# Designing an antibody against a RelE/ParE family toxin

The target is a RelE/ParE family toxin, or possibly one domain of it, from a type II toxin-antitoxin system in an unclassified Reichenbachiella.

Target sequence: MALQVNWSPLAQDKRKSILAFWIENNGDHSYSLKFNSLFKEATTQLSKFPYIGRPSDIPGVRIKIVRDYLLFYEDTKFTIEILTIWDSRQDPTNLKIDS

The site combines a loop running from R54 to P59, strand residues including F72, E74, L83 and W86, and nearby parts of a helix and the C-terminal tail.

The binder is an antibody Fv, starting from this design: VH: QVQLVQSGAEMKKPGSSVKVSCKASGGSINIGGIDWVRQAPGQGLEWMGGITPVIDRTKYAEKFQGRLTITADRATNTAYMELSSLRFEDTAIYYCARLIRVSDSPEDSGYWGQGTLVTVSS VL: DIVMTQSPLSLPVTPGEPASISCRSNQSLLNPDGISQLNWYLQRPGQSPQVLIYFGFNRAPGVPDRFSGSGSGTDFTLKISRVEAEDVGVYYCMQNVQYPFTFGPGTKVDIK

Computed backbone of the complex, before any changes:
């Protein structure tokens, strides 16, 4: 049975900013719609398979890679909590996560 | 190389508060976060709490819950701890440290500030 | 809370000889991926702690190869293959597998 997916206020703000960025940069909605679909696909997968994300050193927190973005999340008994979305290109110290 | 520089020593009276700063350079506090560890005279290391700004998480050891506040200012790359209702037994050296790795970069964690002596006396 | 213990608490050493420090936890330090989240720090006299070993056996940058970590789960060992004068200080183990993070009581290493 799939777990319920919850988005934190921070994660919702990050998602909105990412989608707005792609509208601004591309002049249309094509990449924005694509990334919205990719985030939905990723969180649906996590709802069914909570442990497929890569571990992090933050206790209880895993990372799901979506193209150049990192979804930080944790699972509870009943939920998947999407904590934030991080653009891996903004911090060179995260380059190895994409490999 | 990450460096953590803390604010200077403080002399405080019982019942007051202290705020200690921890400015990072050479790396962002957003990803690696900052933990606070104290050491009373002649004693070992005691984890007080920590902040992990990338996921908007703050954690406190139970004994400090209610009187310890940890914050971070991403614009200045600085973390803070504020301990209220000070007691004589809060006399200690307070360290900030990066105890959590968020990436596998060796430059990202394991560094400690120089420590801030807080003395609580009448 | 995870309780960390260390043995011995005091370790007089002769320069040039090996030294070994034990750390034990009352619960497994294995994370869900099978990695033991056990770290070792050295606090030299009058200084801040510095990281030596993270996650059981990984030497931090700039740490000499005479330091090595081993063990898994609940039992861990820090070894110094040949003690030098600058190795004097208090050695702490620490777990960051779950909150609250907890330290061992420390092992004071001193020259005989």

Numbering is sequential along each chain. Each mutant is made from, and compared with, the best design so far, called the template. All structures and binding outcomes here are computed, not measured.

## Mutant 1

Problem: Heavy-chain R101, in CDR-H3, lies against target D57 and hydrogen-bonds to it through the backbone. Light-chain P32, in CDR-L1, grazes target R62. Does heavy-chain R101G/light-chain P32L show enhanced predicted affinity over the template?

Solution: No, diminished. The mutant cannot be placed reliably, so its contacts are unknown. Adding glycine and removing proline may loosen both loops.

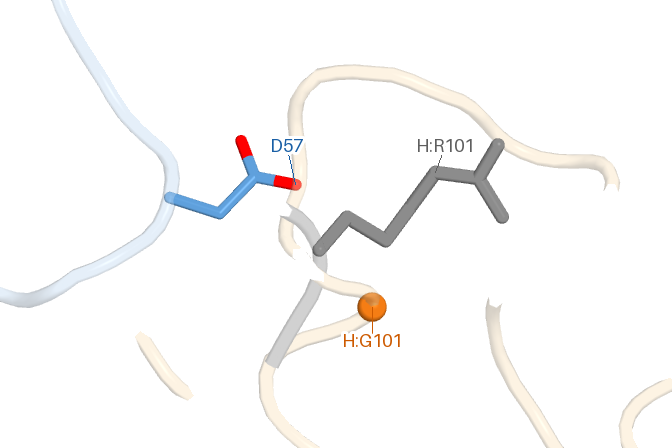
Heavy-chain R101G is overlaid on the template's pose near target D57, with the old side chain gray, the new orange and target residues blue. Dashes in these pictures mark polar contacts in a single prediction; the discussion ignores those that don't recur across predictions.

## Mutant 2

Problem: Heavy-chain S103 brushes target N94, while light-chain N96, in CDR-L3, brushes target D57 and P59. Where does heavy-chain S103G/light-chain N96T land relative to the template?

Solution: Below it in predicted binding, with no dependable pose. Such faint original contacts do not explain the loss, though glycine could make CDR-H3 too flexible.

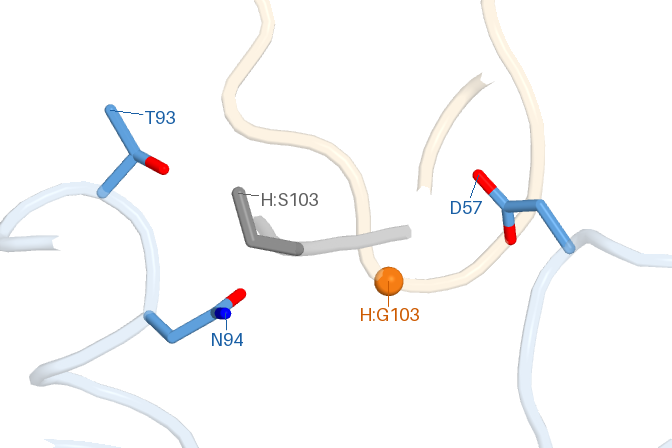
Heavy-chain S103G is overlaid on the template's pose near target D57, T93 and N94.

## Mutant 3

Problem: Heavy-chain V102 rests on target I58 and F72, and neighboring S103 just reaches target N94. Is heavy-chain V102I/S103P a predicted upgrade?

Solution: No, more of a sidegrade. The pose shifts, with I102 keeping target I58 but losing F72, and P103 meeting target S56 and I63. The gains and losses may cancel.

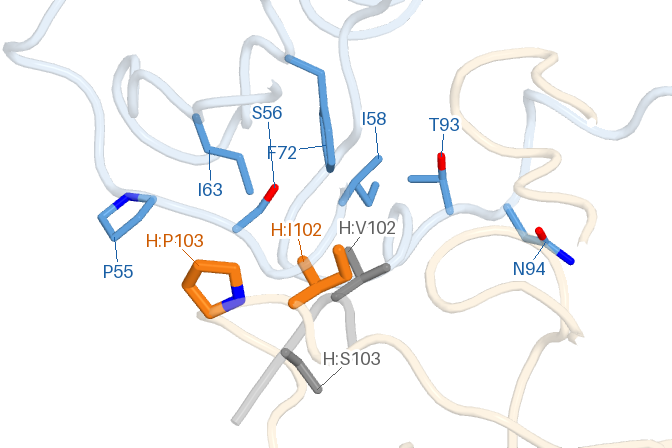
Heavy-chain V102I/S103P is shown with target residues including S56, I58, I63 and F72.

## Mutant 4

Problem: Heavy-chain V54, in CDR-H2, sits against target F72 and W86. Heavy-chain D104 grazes target K96. Does heavy-chain V54W/D104W enhance predicted affinity?

Solution: No, it diminishes it, and no trustworthy pose emerges. Tryptophan may be too bulky for the space valine fills, although either replacement could be responsible.

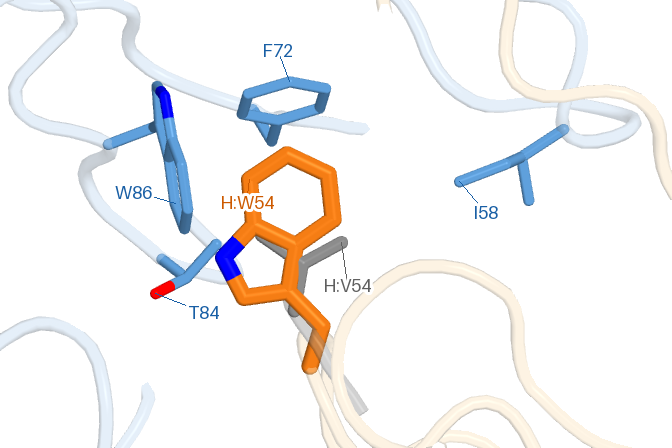
Heavy-chain V54W is shown with target I58, F72, T84 and W86.

## Mutant 5

Problem: Heavy-chain S105 has no stable target contact, and light-chain N96 lightly touches target D57 and P59. Where does heavy-chain S105Q/light-chain N96K land?

Solution: Far above the template in predicted binding, so both replacements carry forward. Light-chain K96 forms a salt bridge with target D57, while heavy-chain Q105 makes no lasting contact. Lysine's reach and positive charge offer a plausible explanation, but neither replacement is tested alone.

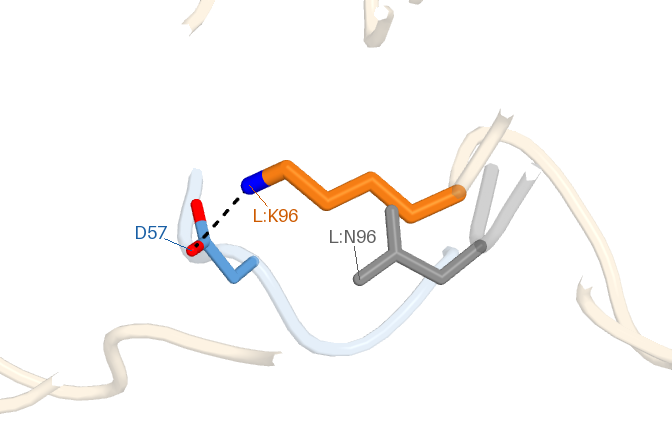
Light-chain N96K is shown with target D57.

## Mutant 6

Problem: Heavy-chain I100 lies against target D57 and I58, and heavy-chain S103 now skims target R54. Is heavy-chain I100N/S103E a predicted upgrade?

Solution: No, a downgrade. In a shifted pose, N100 retains only target D57, and E103 merely grazes target R54, I63, L70 and K96. Heavy-chain V102 also loses target I58, and heavy-chain R74 nears the like-charged target K14. Reduced hydrophobic cover over I58 may contribute.

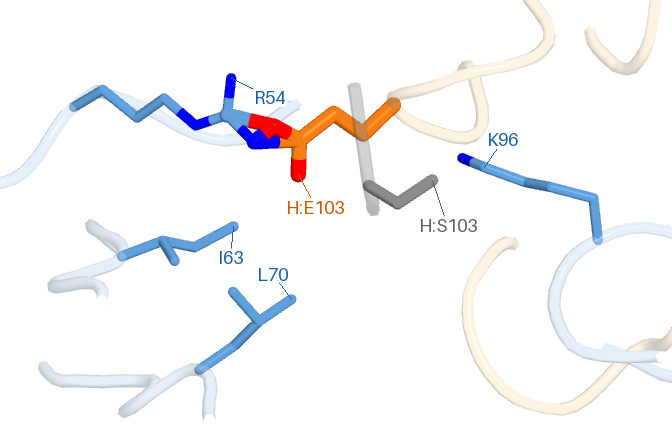
Heavy-chain S103E is shown with target R54, I63, L70 and K96.

## Mutant 7

Problem: Heavy-chain I55 nestles among target I58, F72 and L83, and heavy-chain D104 rests against target R54. Does heavy-chain I55V/D104L show enhanced predicted affinity?

Solution: No, diminished. The pose shifts and light-chain P32 gains target P55. Heavy-chain V55 keeps the same partners, but L104 only brushes target R54. Valine may fill the patch less completely, and leucine lacks the negative charge that suits an arginine neighbor.

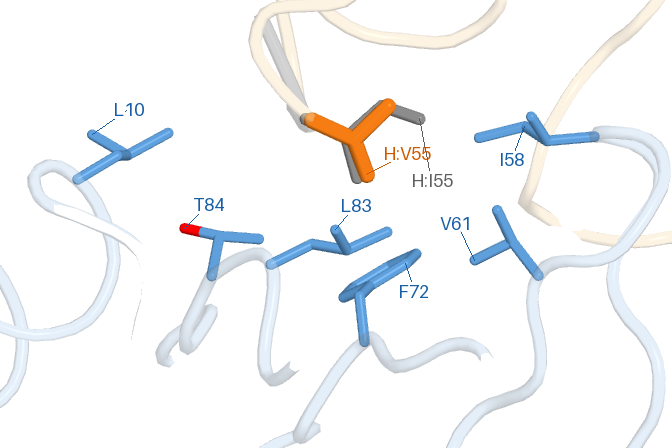
Heavy-chain I55V is shown with target residues including I58, F72 and L83.

## Mutant 8

Problem: Heavy-chain N30, in CDR-H1, makes no consistent contact, while heavy-chain D104 leans on target R54. Where does heavy-chain N30A/D104E land?

Solution: On par with the template in predicted binding. A30 remains uninvolved. The longer E104 meets target K96 instead, but also approaches the negative target D98, so attraction and repulsion may balance.

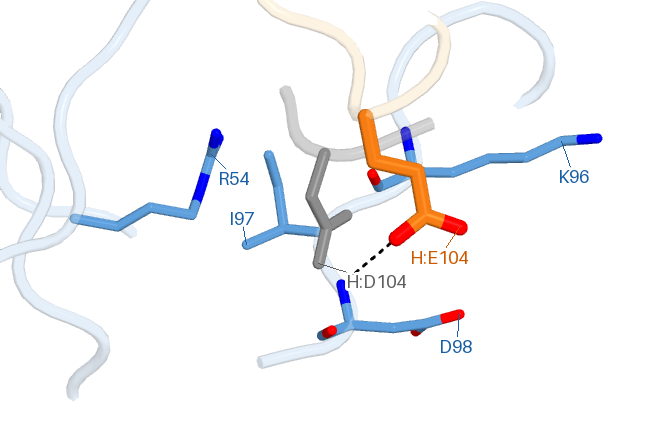
Heavy-chain D104E is shown with target R54, K96, I97 and D98.

## Mutant 9

Problem: Heavy-chain S28 contacts target P92, and light-chain Q98 skims target P59. Is heavy-chain S28V/light-chain Q98M a predicted upgrade?

Solution: No, a sidegrade. Heavy-chain V28 has no steady partner, light-chain M98 still only skims target P59, and heavy-chain V102 loses target I58. Both replaced positions seem peripheral.

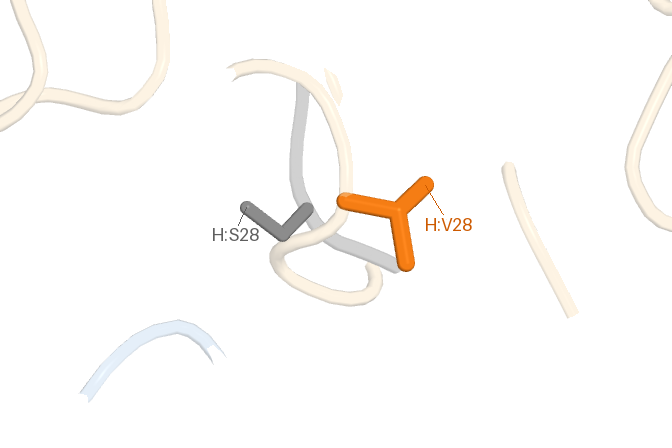
Heavy-chain S28V is shown with the template overlaid on the mutant's pose and no target residue close enough to draw.

## Mutant 10

Problem: Heavy-chain V102 sits against target I58 and F72 in the template, and light-chain N31 grazes target P55. Does heavy-chain V102L/light-chain N31R enhance predicted affinity?

Solution: Yes, and this mutant becomes the template. Heavy-chain L102 keeps only target I58, while light-chain R31 settles against target P55. Light-chain Q37 gains a hydrogen bond to target D57 and heavy-chain I31 reaches target T93, though heavy-chain R101 no longer presses against D57. Arginine's long, positive side chain may suit this acidic loop, but leucine could also contribute.

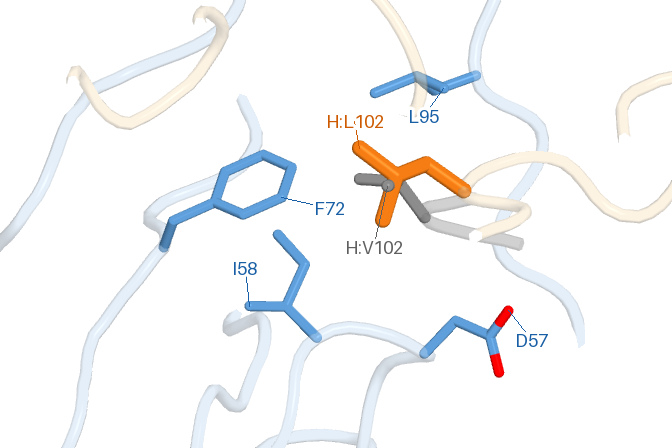
Heavy-chain V102L is shown with target D57, I58, F72 and L95.

## Mutant 11

Problem: The backbone of heavy-chain R101 hydrogen-bonds to target D57, and light-chain V97 brushes target P59. Where does heavy-chain R101K/light-chain V97M land?

Solution: Level with the template in predicted binding. Both contacts persist, while light-chain F55 gains target D57 and light-chain P32 loses target R62. Lysine probably preserves the backbone shape needed for that bond, as the earlier glycine may not.

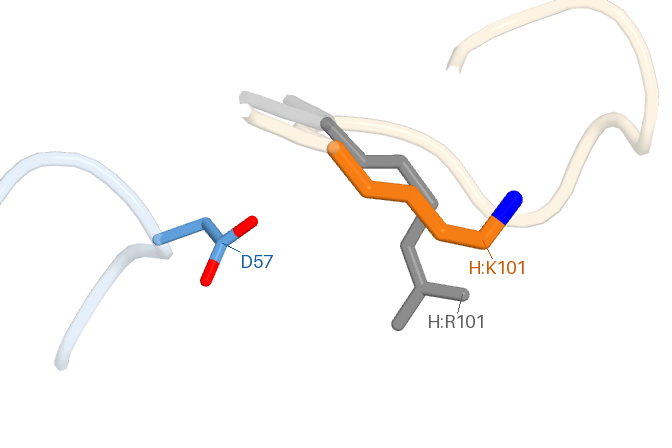
Heavy-chain R101K is shown with target D57.

## Mutant 12

Problem: Heavy-chain D56, in CDR-H2, just reaches target L10, and light-chain I35 has no stable contact. Is heavy-chain D56E/light-chain I35K a predicted upgrade?

Solution: Yes, an upgrade, and both replacements join the template. Heavy-chain E56 rests against target L10, presumably helped by its extra methylene, and heavy-chain D104 gains a salt bridge with target R54. Light-chain K35 finds no steady partner, though an indirect effect remains possible.

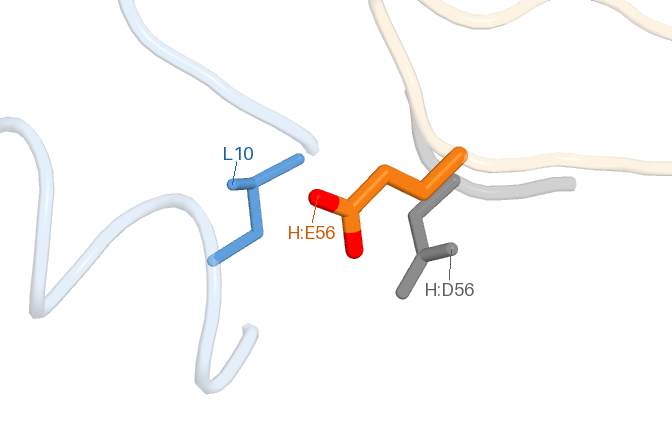
Heavy-chain D56E is shown with target L10.

## Mutant 13

Problem: Heavy-chain L99 grazes target D57, and heavy-chain S103 now lies against target K96. Does heavy-chain L99F/S103R show enhanced predicted affinity?

Solution: No, comparable. F99 still only grazes target D57, while R103 trades target K96 for a salt bridge with target D91. Heavy-chain I100 and R101 regain packing with target I58 and D57, respectively. These contacts do not explain the tie, although exposed salt bridges often add little.

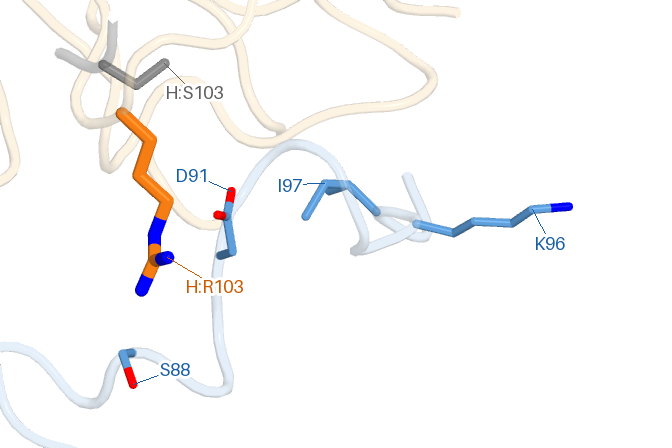
Heavy-chain S103R is shown with target S88, D91, K96 and I97.

## Mutant 14

Problem: Heavy-chain V54 fits against target F72 and W86, and light-chain P32 against target P55 and R62. Where does heavy-chain V54N/light-chain P32W land?

Solution: Far below the template in predicted binding. Heavy-chain N54 loses target W86 and only skims L10, F72 and T84. Light-chain W32 adds target R54, but two salt bridges vanish: heavy-chain D104 to target R54, and light-chain R31 to target D57, which this template also makes. Heavy-chain I100 gains target I58 and heavy-chain R74 leaves target K14, without making up the loss. Polar asparagine probably suits the aromatic patch poorly, and tryptophan may crowd the loop.

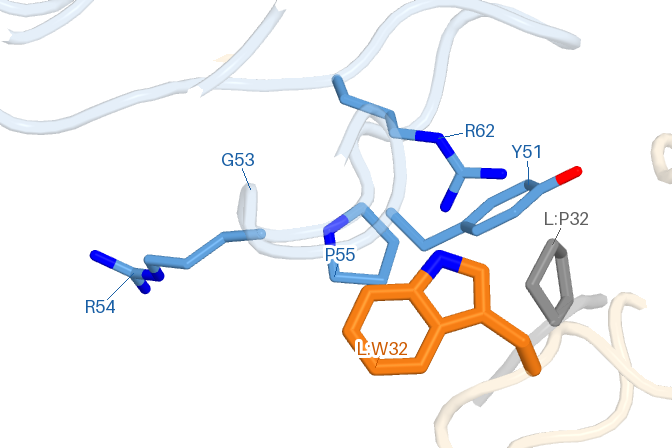
Light-chain P32W is shown with target residues including R54, P55 and R62.

## Mutant 15

Problem: Heavy-chain Q105 brushes target D98, and light-chain Q37 hydrogen-bonds to target D57. Is heavy-chain Q105D/light-chain Q37L a predicted upgrade?

Solution: No, a sidegrade. Neither new residue holds a target contact, and light-chain P32 loses target P55 and R62. The hydrogen bond seems dispensable, perhaps because D57 has other partners.

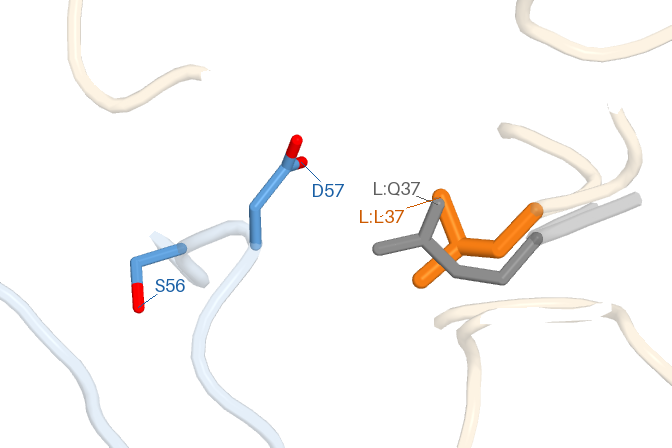
Light-chain Q37L is shown with target S56 and D57.

## The best design

Mutant 12 is the best overall, with a confidently modelled interface and far better predicted binding than the start. It carries heavy-chain D56E/V102L/S105Q and light-chain N31R/I35K/N96K.

Final sequence: VH: QVQLVQSGAEMKKPGSSVKVSCKASGGSINIGGIDWVRQAPGQGLEWMGGITPVIERTKYAEKFQGRLTITADRATNTAYMELSSLRFEDTAIYYCARLIRLSDQPEDSGYWGQGTLVTVSS VL: DIVMTQSPLSLPVTPGEPASISCRSNQSLLRPDGKSQLNWYLQRPGQSPQVLIYFGFNRAPGVPDRFSGSGSGTDFTLKISRVEAEDVGVYYCMQKVQYPFTFGPGTKVDIK

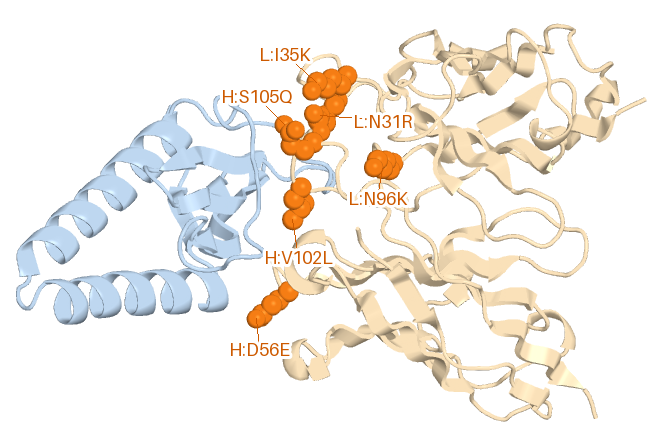
The final complex is shown with the target pale blue, the binder pale orange and side chains that differ from the start as orange spheres.

## What this target wants

The predictions favor positive side chains around target D57. Light-chain R31 and K96 form salt bridges with it, alongside a backbone hydrogen bond from heavy-chain position 101, where arginine or lysine serves. Acidic heavy-chain D104 complements target R54.

They also favor modestly sized hydrophobic residues over target I58, F72, L83 and W86, supplied by heavy-chain I31, V54, I55 and L102. Light-chain Y99 and F101 cover target P59. At the edges, heavy-chain E56 reaches target L10 and heavy-chain R57 pairs with target E74.

The predictions disfavor mutants with glycine at heavy-chain 101 or 103, tryptophan or asparagine at heavy-chain 54, asparagine at heavy-chain 100, hydrophobic residues at heavy-chain 104, or loss of light-chain P32. Because every replacement comes paired with another, these single-position preferences remain inferences.